# Tuning a nanobody against CutA

The target is the divalent-cation tolerance protein CutA from Thermoplasmata.

Target sequence: MGHIIVLCTGSEGEATRIAKTLVEEHFVACANVIDAESFFWWNGHVQEEKEKLLIMKTREDVWDNLRDRIKELHSYELPEIIAVPVKYGLEDYLRWIEDMVGEKWKS

Starting nanobody, numbered sequentially along the chain: EVQLVESGGGLVQPGGSLRLSCAASGGTISTFSVGWFRQAPGKEREFVAAIKPRNGVTAYADSVKGRFTISADNSKNTAYLQMNSLKPEDTAVYYCAKFEFKAPDDWGQGTLVTVSS

All structures and binding outcomes here are computer predictions, not measurements.

## 1. Thr58Ile/Phe101Tyr/Ala103Thr

The first mutant changes one residue in the nanobody's CDR2 loop and two in CDR3. Their original contacts are unknown, because the starting design has no reliable placement on CutA. The modelled interaction gets weaker. The mutant has no clear placement either, so no single swap can be blamed.

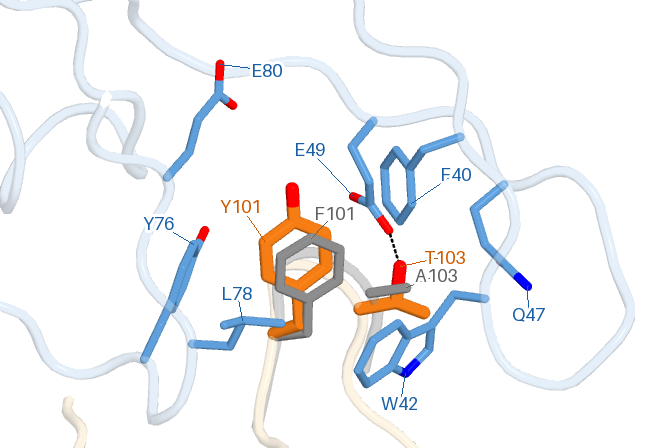
Phe101Tyr and Ala103Thr near the target's Phe40, Trp42 and Leu78, with old side chains gray, new ones orange and target residues blue. Each close-up shows one of several predicted models, with close polar atoms joined by dashes; only those that persist from model to model count as bonds in the text.

## 2. Lys102Arg

Still working from the start, this swap trades one positive CDR3 side chain for another. It is predicted to be neutral and is not kept. The binding position remains uncertain.

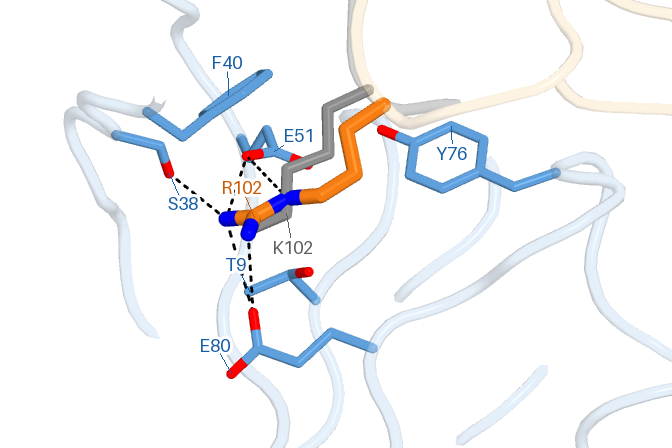
Lys102Arg with the target's Phe40, Glu51 and Glu80.

## 3. Val57Trp/Ala59Tyr/Glu100Lys

Two small CDR2 residues become aromatic, and a CDR3 charge is reversed. Together they give a predicted loss, with no dependable contacts to explain it.

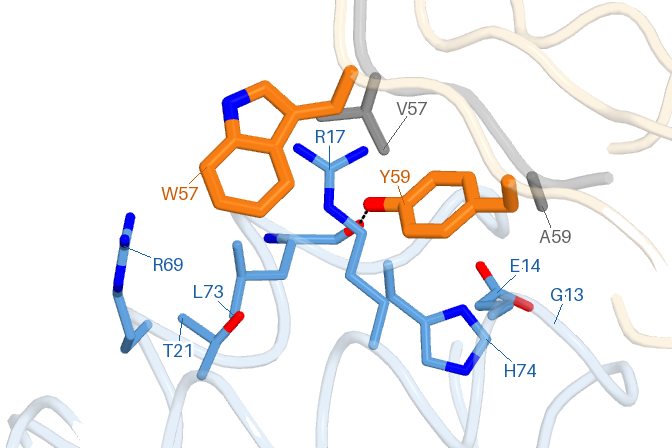
Val57Trp and Ala59Tyr with the target's Glu14, Arg17 and Leu73.

## 4. Phe101Trp

This swap enlarges a CDR3 ring whose partners are unknown. Predicted binding hardly changes, the placement stays unresolved, and the start remains the best design so far.

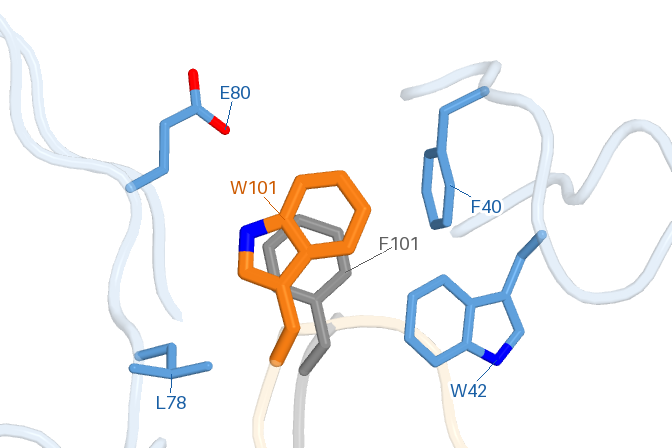
Phe101Trp with the target's Phe40, Trp42 and Leu78.

## 5. Phe32Trp

The same enlargement now goes into CDR1, again without known contacts. The modelled interaction gets stronger, and this mutant becomes the best design so far.

The nanobody now adopts a well-defined position on CutA. Trp32 itself only grazes the target's Glu77, so direct contact hardly explains the gain. The larger ring may instead support the neighbouring loops.

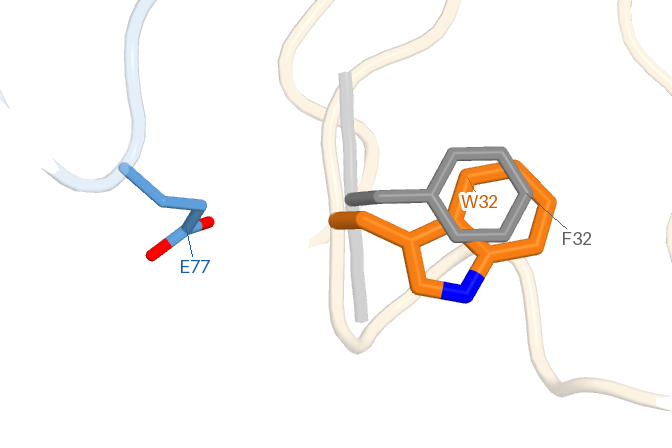
Phe32Trp with the target's Glu77.

## 6. Lys102Phe

In the Trp32 design, CDR3's Lys102 forms salt bridges with the target's Glu51 and Glu80, hydrogen-bonds to Thr9 and rests against Phe40 and Tyr76. Replacing it with phenylalanine causes a large predicted loss.

The defined placement disappears. A phenyl ring might suit the aromatic neighbours, but it cannot pair with two carboxylates, which probably makes positive charge important here.

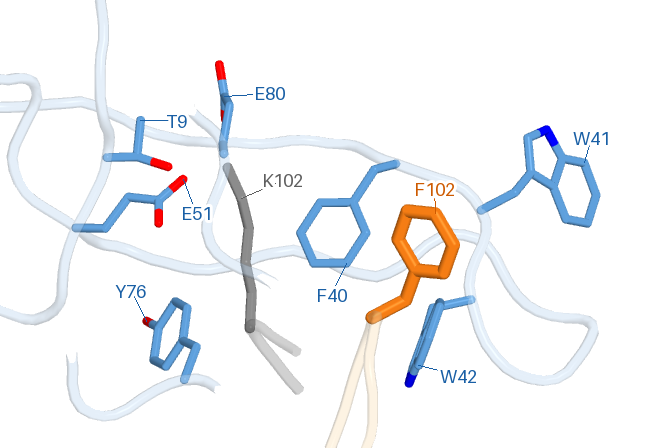
Lys102Phe, overlaid on the earlier design's pose, with the target's Phe40, Glu51 and Glu80.

## 7. Trp32Tyr/Lys102His/Pro104Thr

Alongside Lys102 and its salt bridges, this mutant changes two marginal contacts: CDR1's Trp32, by the target's Glu77, and CDR3's Pro104, by the target's Asn43. The combination is predicted to be strongly deleterious.

No reliable placement survives. Histidine is shorter than lysine and mostly uncharged, so lost salt bridges are a plausible cause, though the other swaps may contribute.

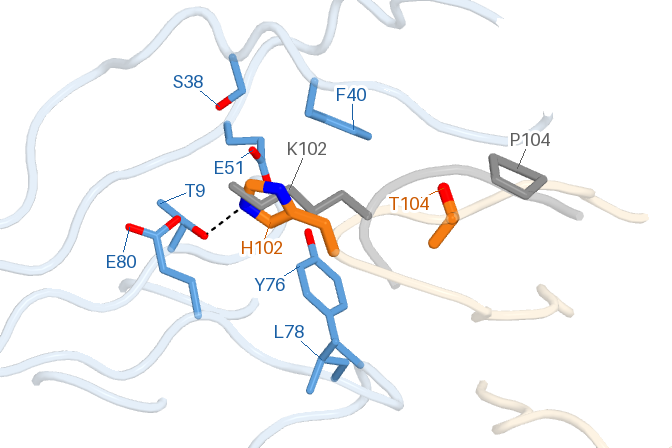
Lys102His and Pro104Thr with the target's Phe40, Glu51 and Glu80.

## 8. Glu100Gln

Glu100 in CDR3 makes backbone-to-backbone hydrogen bonds with the target's Glu77 and Leu78. Removing its charge is predicted to be neutral, so the swap is not adopted.

Gln100 keeps those bonds, which need no particular side chain. The nanobody's Asp105 also settles against the target's Trp42, without evident benefit.

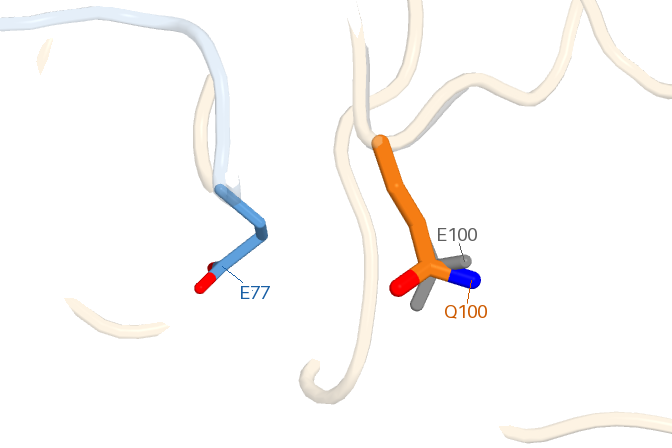
Glu100Gln with the target's Glu77.

## 9. Glu100His

A ring now replaces the same backbone-bonded glutamate. The modelled interaction holds steady, and Glu100 stays.

His100 retains the bonds and adds packing against the target's Glu77 and Leu78. Elsewhere, the nanobody's Ala103 meets the target's Trp42, while Lys102 loses its packing against the target's Glu80. These changes may cancel out.

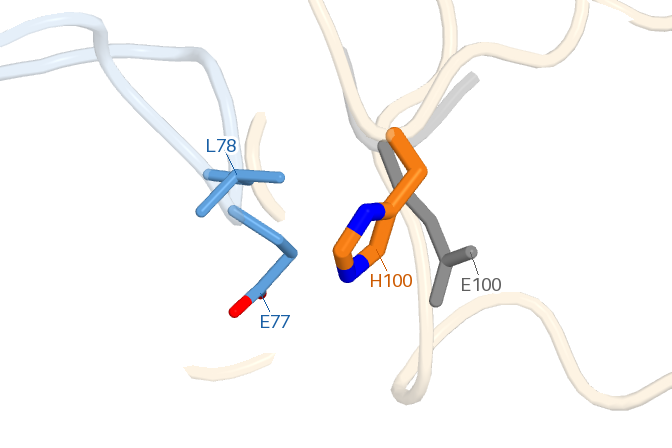
Glu100His with the target's Glu77 and Leu78.

## 10. Arg54Tyr

Arg54 in CDR2 forms a salt bridge with the target's Glu77. With tyrosine here, the modelled interaction gets much weaker.

The nanobody no longer settles in one place. Tyrosine offers a hydrogen bond but no positive charge, suggesting that this charge pair anchors CDR2.

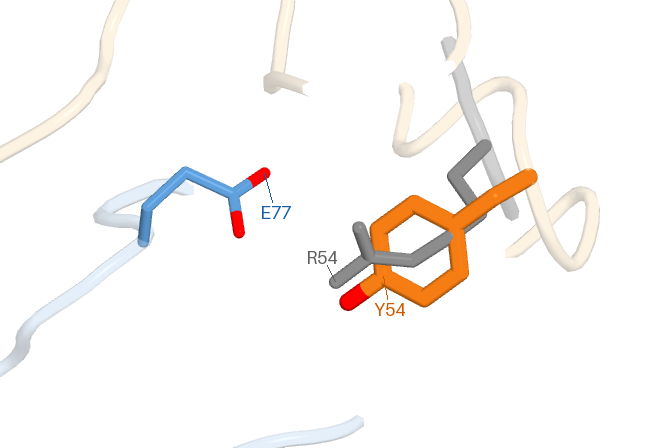
Arg54Tyr with the target's Glu77.

## 11. Phe99Trp

CDR3's Phe99 lies against the target's Tyr76. Enlarging its ring is predicted to be deleterious.

The placement becomes uncertain, perhaps because the broad, rigid indole fits poorly beside that tyrosine.

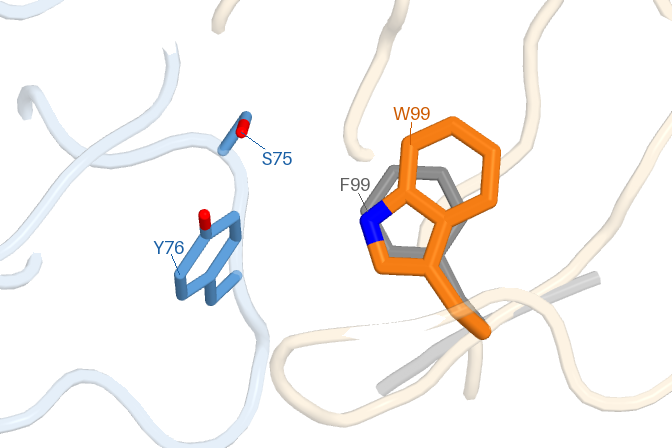
Phe99Trp with the target's Ser75 and Tyr76.

## 12. Ile29Phe

Ile29 in CDR1 has no lasting contact with CutA. Phenylalanine here brings a predicted loss.

The mutant lacks a clear placement, which interface contacts cannot explain. The ring might disturb the shape of CDR1.

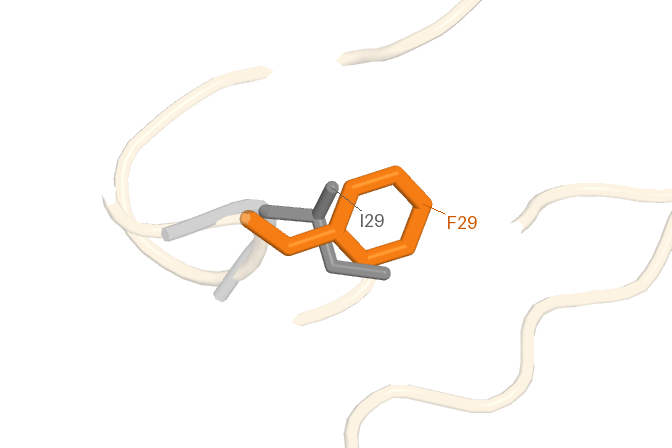
Ile29Phe, with no target residue close enough to be drawn.

## 13. Phe99Arg

Phe99, the neighbour of the target's Tyr76, now becomes long, flexible and charged. The swap is predicted to be beneficial, and joins Trp32 in the best design so far.

Arg99 still leans on Tyr76 and adds a hydrogen bond to the target's Ser11. The nanobody's Ser33 and framework Phe47 gain packing against the target's Tyr76 and Ser11, respectively, and the backbone of framework Asp62 bonds to the target's Glu12. In exchange, Glu100 loses its bond to the target's Glu77, and Lys102 leaves the target's Tyr76. Arginine probably suits this spot because it combines a slender stem for packing with a far-reaching polar tip.

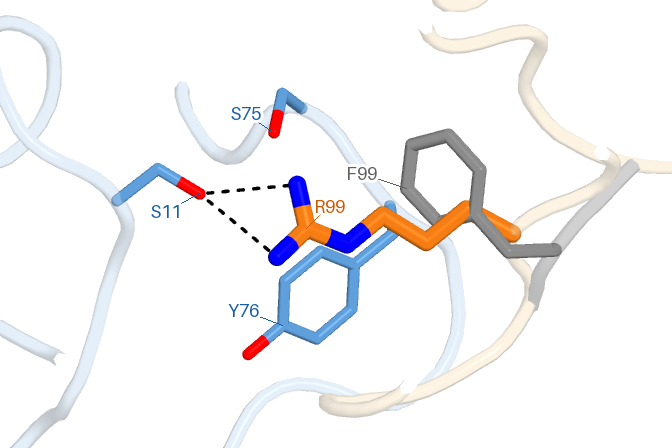
Phe99Arg with the target's Ser11, Ser75 and Tyr76.

## 14. Ala59Gly

Ala59 in CDR2 sits against the target's Glu14, in a helix. Removing its methyl group produces a large predicted loss.

Gly59 makes no steady contact, and the nanobody's Asp62 loses its bond to the target's Glu12. The methyl likely provides a close fit, and glycine may also loosen the backbone.

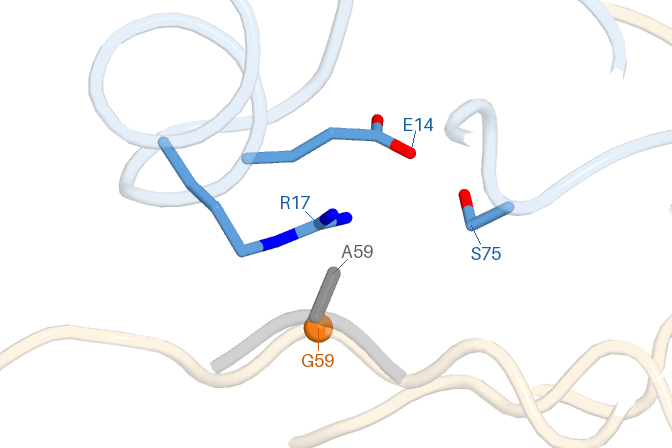
Ala59Gly with the target's Glu14, Arg17 and Ser75.

## 15. Lys52His/Thr58Val/Phe101Ile

In CDR2, Lys52 hydrogen-bonds to the backbone of the target's Lys71 and His74 and touches Ser75, while Thr58 uses its own backbone to bond with the target's Arg17. CDR3's Phe101 nestles against the target's Phe40, Trp42 and Leu78. Swapping all three makes the modelled interaction far weaker.

The defined placement is lost. Histidine may fall short of the backbone carbonyls, and isoleucine may cover the hydrophobic patch poorly, but the effects cannot be separated.

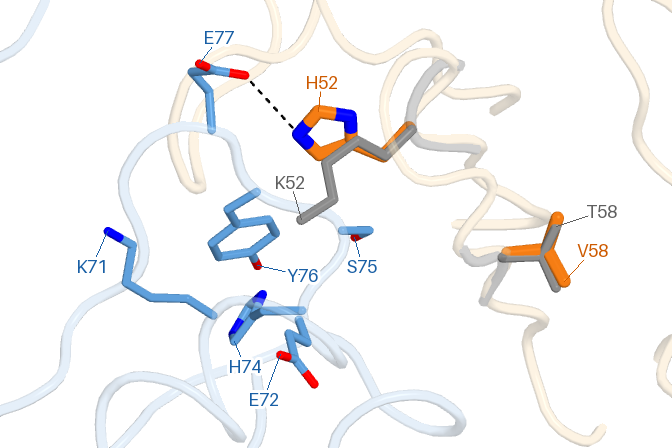
Lys52His and Thr58Val with the target's Lys71, His74 and Ser75.

## 16. Val57Pro

Val57 in CDR2 touches the target's Leu73. The modelled interaction weakens with proline in its place.

Pro57 keeps that contact. The nanobody's Glu100 and Lys102 regain their contacts with the target's Glu77 and Tyr76, respectively, while Ser33 loses its packing against that tyrosine. Proline's constrained backbone may shift the fit, but the contacts give no clear explanation.

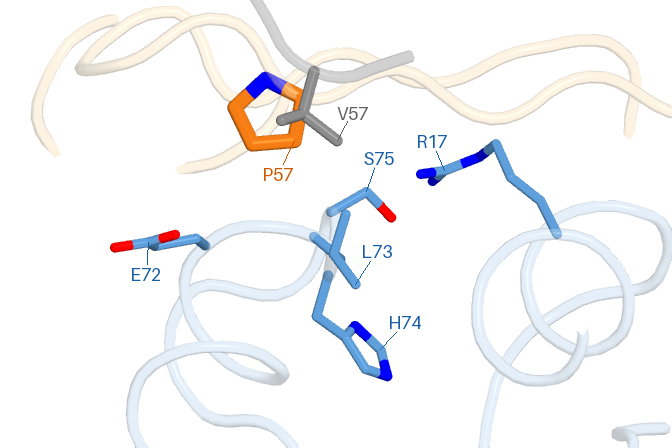
Val57Pro with the target's Arg17, Leu73 and Ser75.

## 17. Lys52Arg/Glu100Tyr/Lys102Arg

In the best design so far, CDR2's Lys52 bonds to the backbone of the target's Lys71 and His74. In CDR3, Glu100 pairs with the backbone of the target's Leu78, and Lys102 bridges the target's Glu51 and Glu80. The three swaps yield a predicted gain and are carried forward.

Arg52 keeps its bonds and adds packing and a salt bridge with the target's Glu77. Tyr100 both packs against and backbone-bonds with the target's Glu77 and Leu78. Arg102 keeps both salt bridges, moves its hydrogen bond from the target's Thr9 to Ser38, and packs against Tyr76 instead of Glu80. The nanobody's Asn55 loses a bond to the backbone of the target's Glu72.

Longer positive side chains and one less negative charge plausibly suit this acidic surface. No swap can take sole credit, and Lys102Arg alone was predicted to be neutral in the starting design.

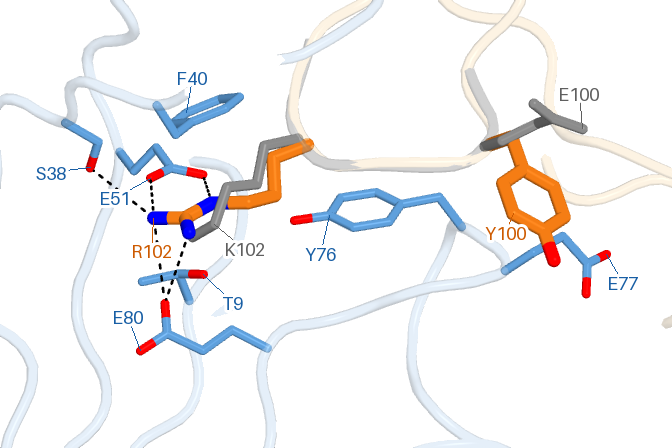
Lys102Arg and Glu100Tyr with the target's Ser38, Glu51, Glu77 and Glu80.

## 18. Arg99Phe

Arg99 bonds to the target's Ser11 and rests on Tyr76. Restoring the original phenylalanine is predicted to be strongly deleterious.

Phe99 still touches Tyr76 but cannot bond to Ser11. The nanobody also loses Ser33's packing against the target's Tyr76, Arg52's packing against Glu77 and Asp105's hydrogen bond to Trp42. Arg99 thus appears to support the wider interface.

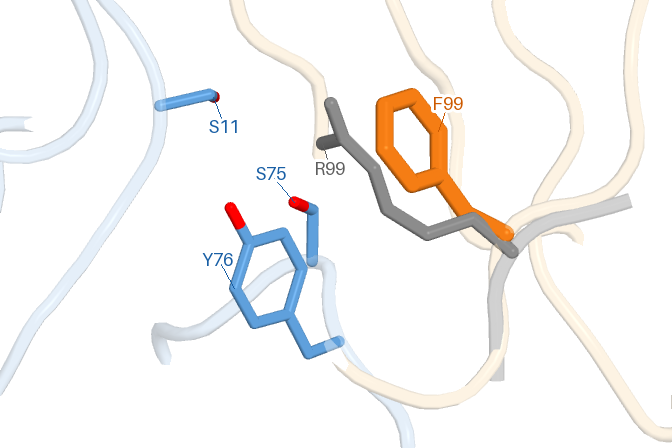
Arg99Phe with the target's Ser11, Ser75 and Tyr76.

## What CutA wants from a binder

The best design overall is mutant 17, carrying Phe32Trp/Lys52Arg/Phe99Arg/Glu100Tyr/Lys102Arg. Its modelled interaction is far stronger than the start's, with a well-defined interface.

Final sequence: EVQLVESGGGLVQPGGSLRLSCAASGGTISTWSVGWFRQAPGKEREFVAAIRPRNGVTAYADSVKGRFTISADNSKNTAYLQMNSLKPEDTAVYYCAKRYFRAPDDWGQGTLVTVSS

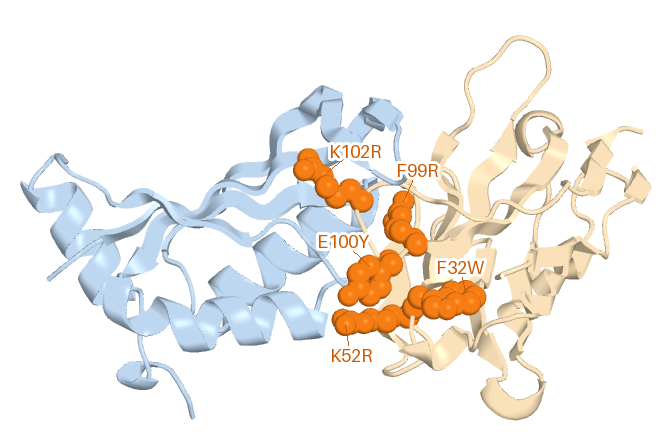
The final complex, with the target pale blue, the nanobody pale orange and side chains that differ from the start as orange spheres.

The predictions favor long, positive side chains in CDR2 and CDR3. The nanobody's Arg52 and Arg54 meet the target's Glu77, Arg102 bridges the target's Glu51 and Glu80, and Arg99 spans the target's Tyr76 and Ser11.

Around these, the modelled interface uses the nanobody's Phe101 and Ala103 against the target's Phe40 and Trp42, and Ala59 against the target's Glu14. Nanobody position 100 bonds through its backbone and accepts several side chains, with tyrosine adding packing. Trp32 is favored too, probably for indirect reasons.

The predictions argue against aromatic replacements for the positive residues at nanobody positions 54, 99 and 102, and against glycine at 59, proline at 57 and phenylalanine at 29.